Mutating an antibody Fv against Enterococcus Prp

The target is the ribosomal processing cysteine protease Prp from Enterococcus: MIKATFKKNDDYFSSITMNGHAQFSEKGTDIVCAGVSALFITIINELSGEVGVTNSENGQTISFEPTRKNAILLTTLLHGLESIEMQYPENVCVEVIE

The starting Fv, with its heavy chain (HC) and light chain (LC) each numbered sequentially, is: VH: DVQLQESGPSLVKPSQTLSLTCSVTGDSITSTLWSWIRKFPGNRLEYMGFVGYRGLAQYNPSLKSRISITRDTSKNQYYLDLNSVTTEDTATYYCANIFYDYWGQGTLVTVSA VL: DIVLTQSPATLSVTPGNSVSLSCRASQSVGNILHWYQQKSHESPRLLIKYASESMSGIPSRFSGSGSGTDFTLSINSVETEDFGMYFCQQRYQLPYTFGGGTKLEIK

Computed backbone of the complex, before any changes:
């Protein structure tokens, strides 16, 4: 399962953590992993300002400045991942924590 | 901590709309996806659909355009509307989360003239 | 739709004996197959997720096995509290489907 965790401070997302694998296909053609990765990479590459990357046993955490552009990008990422989860609830889990 | 409770009428006449409410406590309905399931007299279980983020829903194709699942985040409730019912819609109706580890107690709805 | 066929439809057992319940899928569901118990006048209870993972608080006498199309729920040394209906469910693809159930009853 891919788990995406958005950390919200006050009214802005401050980080996203990505962990796990979708396990949709045994033969390495995992359309769920591919869709999540394409969306994630596209959005992360558009972030403005200072961007931090931290790797841990809990996955990869991307931290970023709370700019208006970054807020729109993260809301877009959240809604895109939620749309994938609605099609594949057993393979993708999206969470917002504060 | 999460609890679900079905409510609504126990008797509905044929051709009417069956309307049920699921009240959720211990979690916000915005946090995940929420399902309706029914059990017919003969112990057959049927997945009906779920409502999720931004009020978007997925439905079992077997129910086609008869079904609507909606939510009200201010009341922490979600709803089932099943149109044009027949006696074949007599069942116990359950609400549950998307992983089916939390269920309501169920409510029997009888469709009879 | 993925059809789940449970057998037998009814299983009569003396407490203390062991039983196995079968669930067969019309196509592969990988390991995304779950088992539920439903006693009279109660809601379904999730026992086993992902074919073999026991839920917290489930007695160790319950175990699940299988993958793909053939799945088994085993109950070692059945107790009187175990009688009721048992259902399998696939959540591999929408629409989610349930098996027809196995009734476990006292012999």
């Amino acid at each position: 399962m891919i788990k995406a965790t958005f950390k919200k401070n006050d009214d802005y997302f401050s980080s996203i953590t990505m962990n796990g694998h979708a396990q949709f296909s045994e033969k390495g053609t995992d359309i769920v992993c591919a869709g999540v990765s394409a969306l994630f990479i596209t959005i992360i590459n558009e972030l403005s300002g200072e961007v931090g990357v931290t790797n841990s046993e809990n996955g990869q955490t991307i931290s970023f400045e709370p700019t208006r552009k970054n807020a729109i990008l993260l809301t877009t990422l959240l809604h895109g991942l939620e749309s994938i989860e609605m099609q594949y609830p057993e393979n993708v889990c999206v969470e917002v924590i504060e | 901590d999460v609890q679900l409770q079905e409510s609504g009428p126990s008797l509905v006449k044929p051709s009417q709309t069956l309307s049920l409410t699921c009240s959720v406590t211990g979690d916000s309905i915005t946090s995940t996806l929420w399902s309706w399931i029914r059990k017919f007299p003969g112990n057959r279980l049927e997945y009906m659909g779920f409502v999720g983020y931004r009020g978007l829903a997925q439905y079992n194709p077997s129910l086609k355009s008869r079904i609507s699942i909606t939510r009200d985040t201010s009341k922490n409730q979600y709803y089932l509307d099943l149109n044009s019912v027949t006696t074949e819609d007599t069942a116990t109706y359950y609400c549950a989360n998307i992983f089916y580890d939390y269920w309501g107690q169920g409510t029997l709805v009888t469709v009879s003239a | 739709d993925i059809v789940l066929t449970q057998s037998p439809a009814t299983l009569s057992v003396t407490p203390g004996n062991s039983v196995s319940l079968s669930c067969r899928a019309s196509q592969s569901v990988g390991n995304i197959l779950h088992w539920y118990q439903q006693k009279s006048h109660e809601s379904p209870r999730l026992l086993i997720k992902y074919a073999s993972e026991s839920m917290s608080g489930i007695p160790s006498r319950f175990s699940g096995s299988g993958s793909g199309t053939d799945f088994t729920l085993s109950i070692n040394s059945v107790e009187t509290e175990d009688f009721g209906m048992y259902f399998c469910q696939q959540r591999y693809q929408l629409p989610y489907t349930f098996g027809g159930g196995t009734k476990l009853e006292i012999k």

All structures and binding effects here are predicted by computation; none has been measured.

The first step is HC T32->I, in CDR-H1, where the threonine makes no steady contact with the target. What does swapping its hydroxyl for more hydrocarbon do?

Result: Predicted affinity decreases, and the starting design remains the parent, the best design so far. The variant cannot be placed on the target with confidence, so no contacts are available to explain the drop.

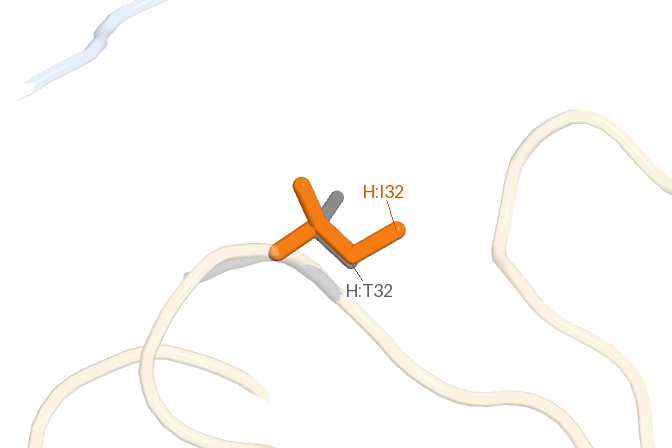
HC T32->I, with no target residue near enough to draw; close-ups show the old side chain in gray, the new in orange and target residues in blue. Throughout, dashed lines are the polar contacts of just the one model drawn; some don't hold up in repeat predictions, and the text doesn't count them.

HC I98, in CDR-H3, rests against target P89. How does the positive charge of HC I98->K fare?

Result: The variant scores above the parent and replaces it. Lysine keeps the P89 contact, forms a salt bridge with target E85 and hydrogen-bonds to the backbone of target P89 and V92. It probably suits the site because its carbon chain can still pack while its amine reaches oxygens that isoleucine cannot bond to.

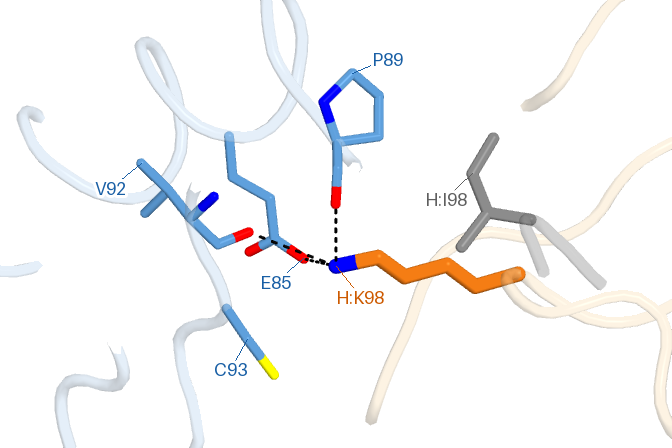
HC I98->K with target E85, P89, V92 and C93.

In CDR-L1, LC I32 lies against target E90. What follows from LC I32->T, a smaller and more polar residue?

Result: Predicted affinity is essentially unchanged, and the parent stays. Threonine touches E90 too, which suggests that either branched side chain can supply this contact.

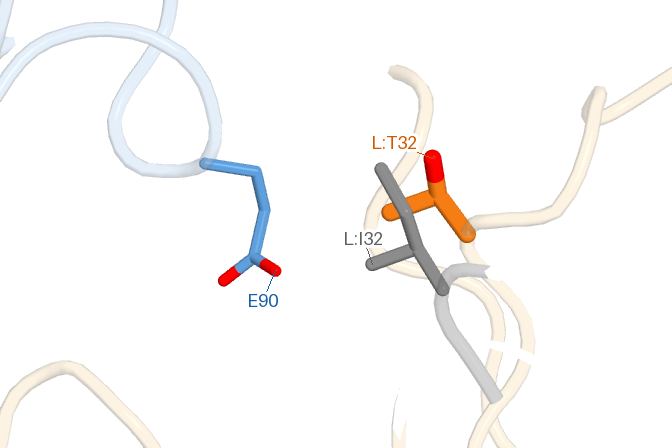
LC I32->T with target E90.

The next step is HC R54->Y/Q58->N, both in CDR-H2. R54 leans on target H79 and forms a salt bridge with target E82, while Q58 only grazes target M86 and Q87. How does the pair compare with the parent?

Result: It scores far below the parent and is discarded. No reliable binding geometry emerges. Tyrosine cannot form the salt bridge and asparagine has less reach than glutamine, but neither mutation can be singled out.

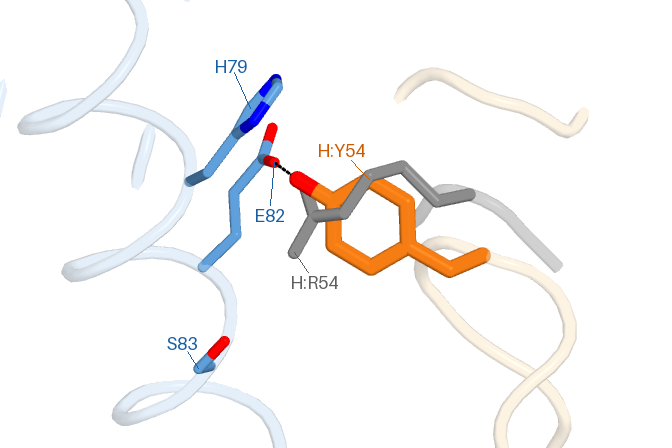
HC R54->Y with target H79, E82 and S83.

HC Y53, in CDR-H2, packs against target E82, E85 and M86 and hydrogen-bonds to E85. LC R91, in CDR-L3, contacts target E90 and forms a salt bridge with it. What happens with HC Y53->L/LC R91->K?

Result: Predicted affinity decreases sharply, with no dependable placement of the Fv, and the parent is kept. Leucine lacks the tyrosine's ring and hydroxyl, and lysine keeps the charge but offers fewer hydrogen-bond donors than arginine. Either could matter.

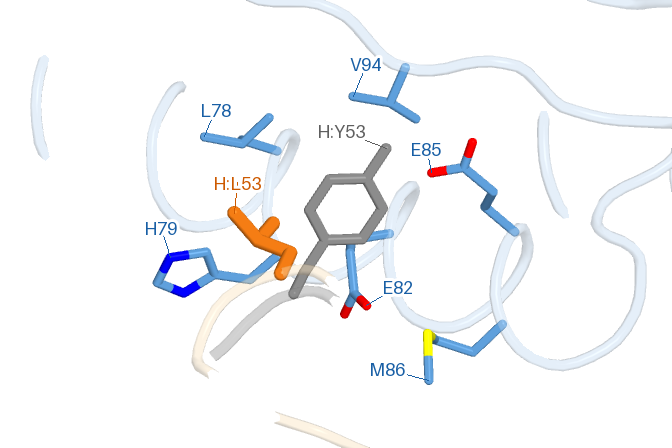
HC Y53->L with target L78, H79, E82, E85, M86 and V94.

This step combines HC T32->I/R54->F. T32 has no lasting target contact, and R54 holds target H79 and E82, the latter by a salt bridge. What do two hydrophobic replacements do?

Result: Predicted affinity increases greatly, and this variant becomes the parent. The Fv shifts on the target. HC I32 packs against target E95, while HC F54 lies on target T75, L78 and H79 and hydrogen-bonds through its backbone to E82. HC S31 gains a backbone-to-backbone hydrogen bond with target V96. HC Y53 gives up its E82 packing and E85 hydrogen bond and bonds to target K8, and HC L33 trades target P89 for E85.

The gain plausibly comes from the new seating, which brings CDR-H1 against a target strand. Neither mutation earns the credit alone: T32->I by itself was unfavorable, though that parent also lacked HC K98.

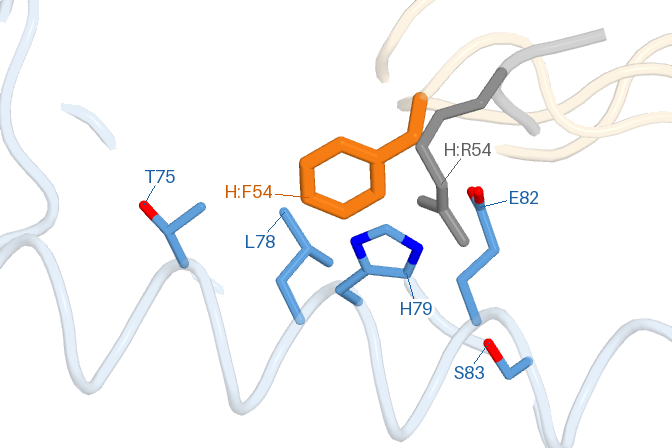
HC R54->F with target T75, L78, H79, E82 and S83.

HC F54 now covers target T75, L78 and H79, with a backbone bond to E82, and HC F99 in CDR-H3 touches target C93. What is the effect of HC F54->Y/F99->A?

Result: The variant scores well below the parent and is dropped. Its position on the target is uncertain. The added hydroxyl may fit poorly, or losing the ring at 99 may leave a gap; this step cannot tell the two apart.

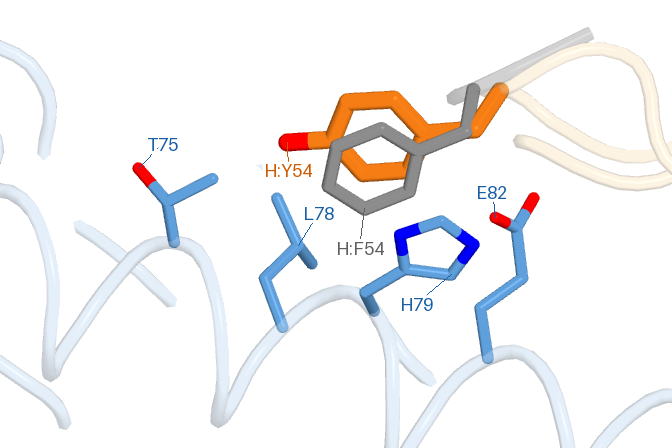
HC F54->Y with target T75, L78, H79 and E82.

LC Y96, in CDR-L3, sits against target P89. How does the design respond to LC Y96->G, which removes the side chain?

Result: Predicted affinity decreases, so tyrosine stays. Glycine makes no steady target contact. Aromatic rings pack well against proline, and losing that surface, perhaps along with some loop rigidity, is the likely cost.

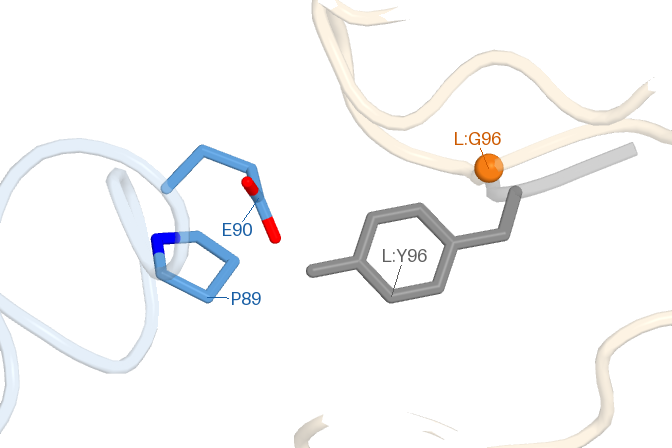
LC Y96->G with target P89 and E90.

HC I32 packs against target E95. What does trimming one carbon, with HC I32->V, do?

Result: The variant scores far below the parent and is not kept. Valine loses E95 and only brushes target V94. Elsewhere, HC F50 loses target M86, while HC L56 picks up target S83 and LC L94 picks up target Q87. In this seating, isoleucine's extra reach seems to help hold CDR-H1 against the strand.

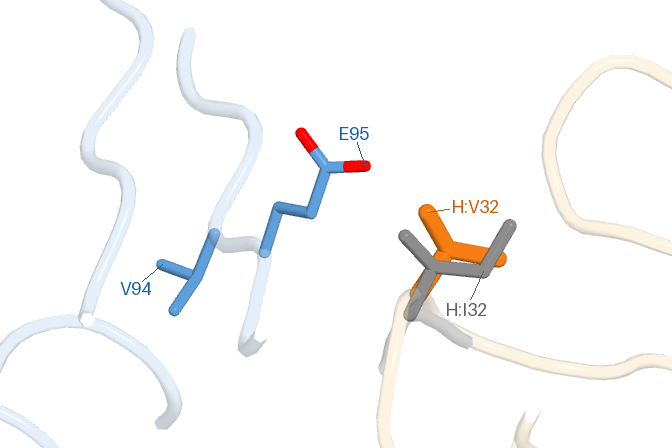
HC I32->V with target V94 and E95.

In CDR-H2, HC F50 lies against target M86 and P89. What comes of adding a hydroxyl with HC F50->Y?

Result: There is a large decrease in predicted affinity, and F50 is retained. Tyrosine keeps both contacts and even adds a hydrogen bond to the M86 backbone, so the contacts do not explain the loss. One possibility is that burying the hydroxyl costs more than its bond returns.

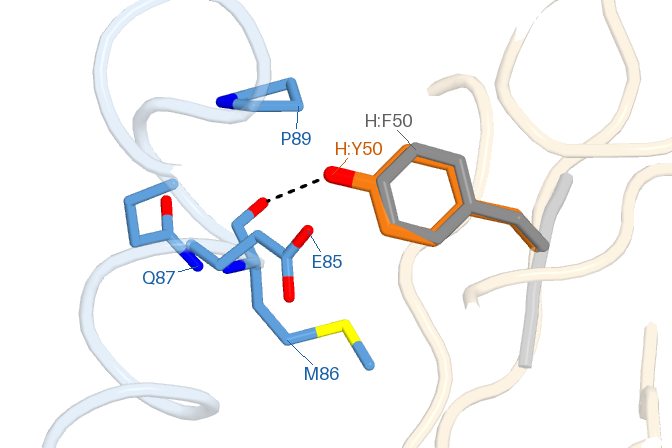
HC F50->Y with target E85, M86, Q87 and P89.

Next comes HC Y53->S/L56->R, in CDR-H2. Y53 hydrogen-bonds to target K8, packs against target L78 and V96, and bonds through its backbone to target E82. L56 touches target M86. How do the two polar replacements fare?

Result: They score far below the parent, which stays. HC S53 keeps the backbone bond and adds another to E82, but loses K8, L78 and V96. HC R56 keeps M86 and hydrogen-bonds to target S83, while HC F54 loses target T75. The new bonds apparently fail to repay the lost packing, though each mutation's share is unknown.

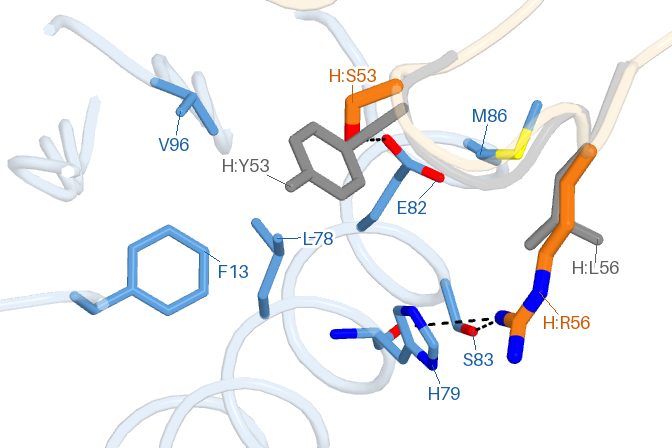
HC Y53->S/L56->R with target F13, L78, H79, E82, S83, M86 and V96.

HC F54 spreads its ring over target T75, L78 and H79, and its backbone bonds to target E82. What happens when HC F54->S makes it small and polar?

Result: Predicted affinity increases, making this the new parent. Serine gives up T75 and L78 but keeps H79 and the backbone bond, and adds a second hydrogen bond to E82. HC T30 now packs against target E95 and I97, and HC L56 reaches target H79, although LC R91 no longer packs against target E90. The hydroxyl suits the glutamate, and the smaller residue may let the heavy-chain loops settle closer.

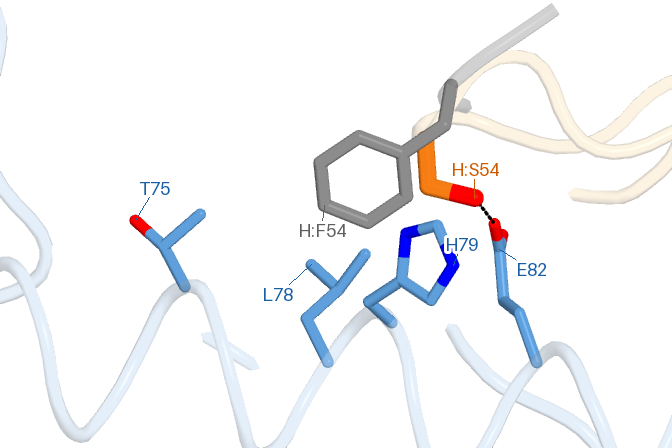
HC F54->S with target T75, L78, H79 and E82.

HC Q58 now hydrogen-bonds to the backbone of target M86. HC K98 forms a salt bridge with target E85, bonds to the backbone of target P89 and V92, and packs against P89. How does HC Q58->I/K98->F compare?

Result: Predicted affinity decreases steeply, no trustworthy complex is modelled, and the pair is rejected. Neither new side chain can make those polar bonds. That fits the earlier benefit of lysine at 98, but the loss cannot be assigned to one position.

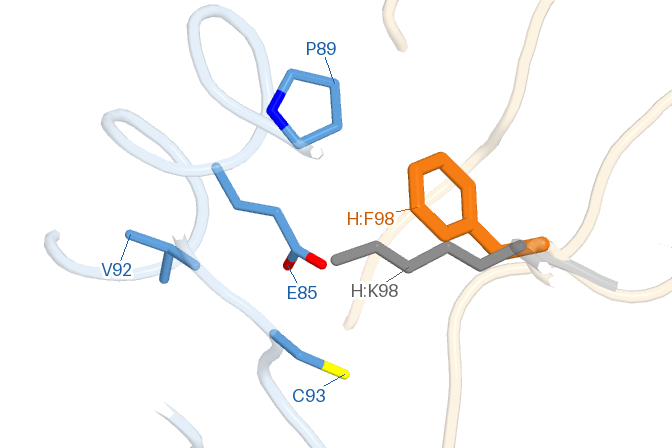
HC K98->F, with the variant laid onto the earlier design's pose, beside target E85, P89, V92 and C93.

HC S31, in CDR-H1, pairs its backbone with that of target V96. HC S54 touches target H79 and hydrogen-bonds to target E82 through both backbone and side chain. What do the large rings of HC S31->Y/S54->W bring?

Result: The variant scores far below the parent, so both serines remain. The Fv moves. HC Y31 packs against V96 without the backbone bond, and HC W54 lies on target H79, E82 and S83 without either E82 bond. HC T30 and I32 lose their hold on the strand, while HC Y53 returns to its original contacts with target E82 and E85. The combined bulk appears to undo much of the favorable seating.

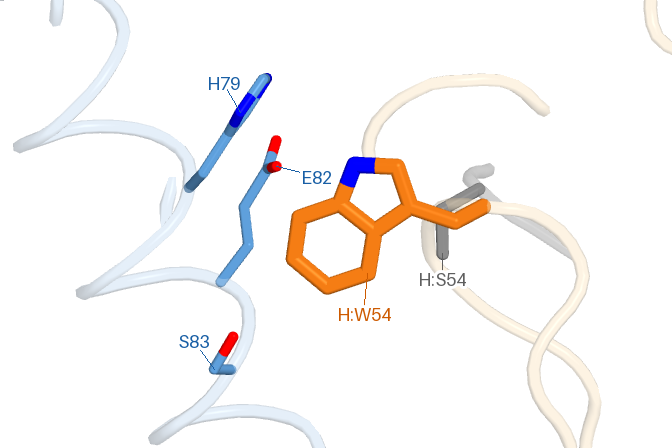
HC S54->W, with the old binder laid onto the new pose, beside target H79, E82 and S83.

HC L56 nestles against the target helix at H79, E82, S83 and M86. What does HC L56->Y do there?

Result: Predicted affinity decreases by a wide margin, and leucine stays. Tyrosine keeps H79, S83 and M86 but loses E82. That small difference hardly explains so large a drop; a flat, longer ring may simply fit the helix surface less well.

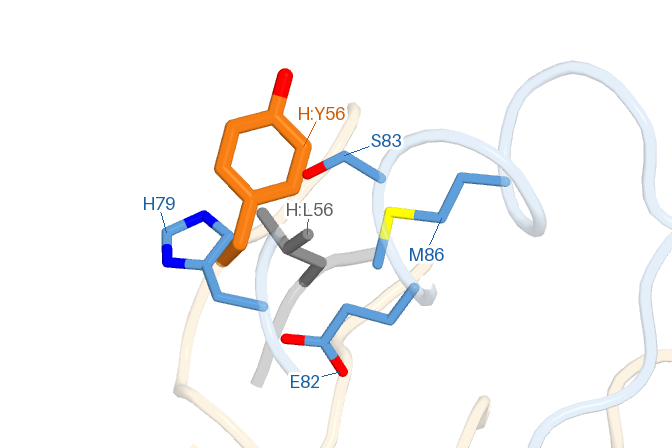
HC L56->Y with target H79, E82, S83 and M86.

HC Q58 makes a hydrogen bond to the backbone of target M86. How does another polar residue, introduced by HC Q58->H, perform?

Result: The variant scores below the parent and is set aside. Histidine only skims M86, and the bond is gone. Glutamine's longer, flexible side chain probably places its donor where the ring cannot.

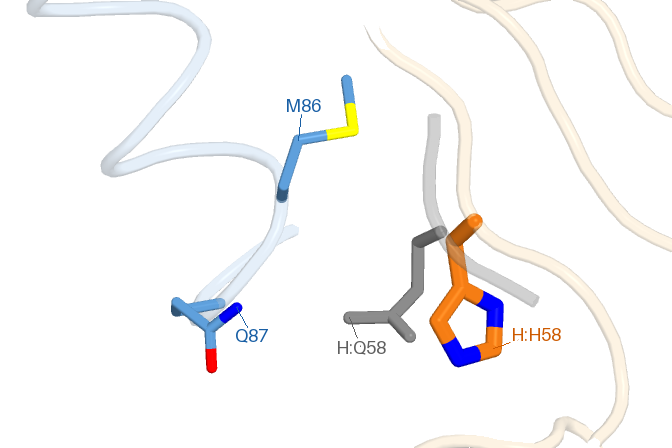
HC Q58->H with target M86 and Q87.

HC S54 contacts target H79 and makes its backbone and side-chain bonds to target E82. What follows from the flexible, nonpolar side chain of HC S54->M?

Result: Predicted affinity decreases heavily, and the parent stands. Methionine packs against target L78, H79 and E82 and keeps only the backbone bond. LC R91 regains its packing on target E90, but HC T30 loses target E95 and I97, and HC S31 loses its bond to target V96. Size alone is an incomplete explanation, since phenylalanine allowed that V96 bond. The cost more likely reflects the missing hydroxyl together with a disturbed CDR-H1.

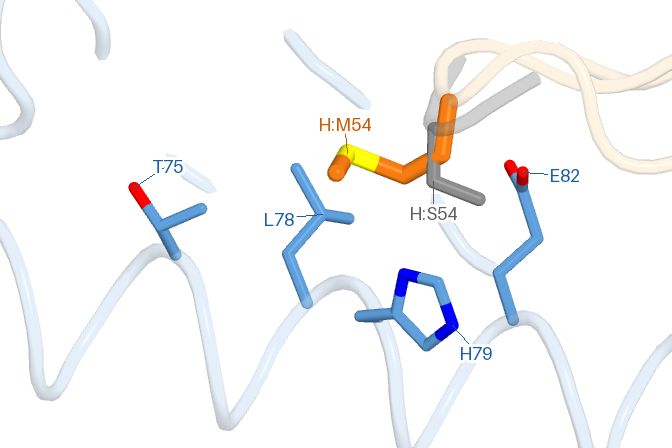
HC S54->M with target T75, L78, H79 and E82.

The best design overall carries HC T32->I/R54->S/I98->K and an unchanged LC. It has a confidently modelled interface and a predicted affinity far above the start: VH: DVQLQESGPSLVKPSQTLSLTCSVTGDSITSILWSWIRKFPGNRLEYMGFVGYSGLAQYNPSLKSRISITRDTSKNQYYLDLNSVTTEDTATYYCANKFYDYWGQGTLVTVSA VL: DIVLTQSPATLSVTPGNSVSLSCRASQSVGNILHWYQQKSHESPRLLIKYASESMSGIPSRFSGSGSGTDFTLSINSVETEDFGMYFCQQRYQLPYTFGGGTKLEIK

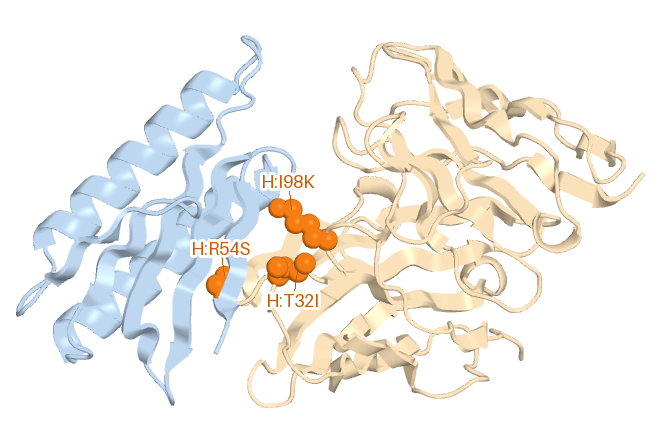
The whole final complex, with the target pale blue, the binder pale orange and side chains that differ from the start as orange spheres.

The predictions favor a binder whose heavy chain spans the target's L78–Q87 helix and V92–I97 strand. Along the strand, they favor HC S31 pairing with the V96 backbone, flanked by HC T30 and an I32 long enough to reach E95. Between helix and strand, HC K98 supplies a positive, hydrogen-bonding tip for target E85 and the P89 and V92 backbone.

On the helix, target E82 is best served by a small hydroxyl residue at HC 54, and M86 by nonpolar HC F50 and L56, with HC Q58 reaching its backbone. HC L33 adds packing there. The aromatic HC Y53 and F99 are worth keeping for their contacts with target K8, F13, L78 and V96 and with M1 and C93, respectively, although both were only changed in pairs. Around target P89 and E90, the light chain tolerates threonine at 32 but prefers tyrosine to glycine at 96.

The changes to avoid are shortening HC I32, putting tyrosine at HC 50 or 56, replacing HC Q58 with histidine, and adding bulk that unseats CDR-H1. An extra hydrogen bond or a larger side chain does not by itself raise predicted affinity against this target.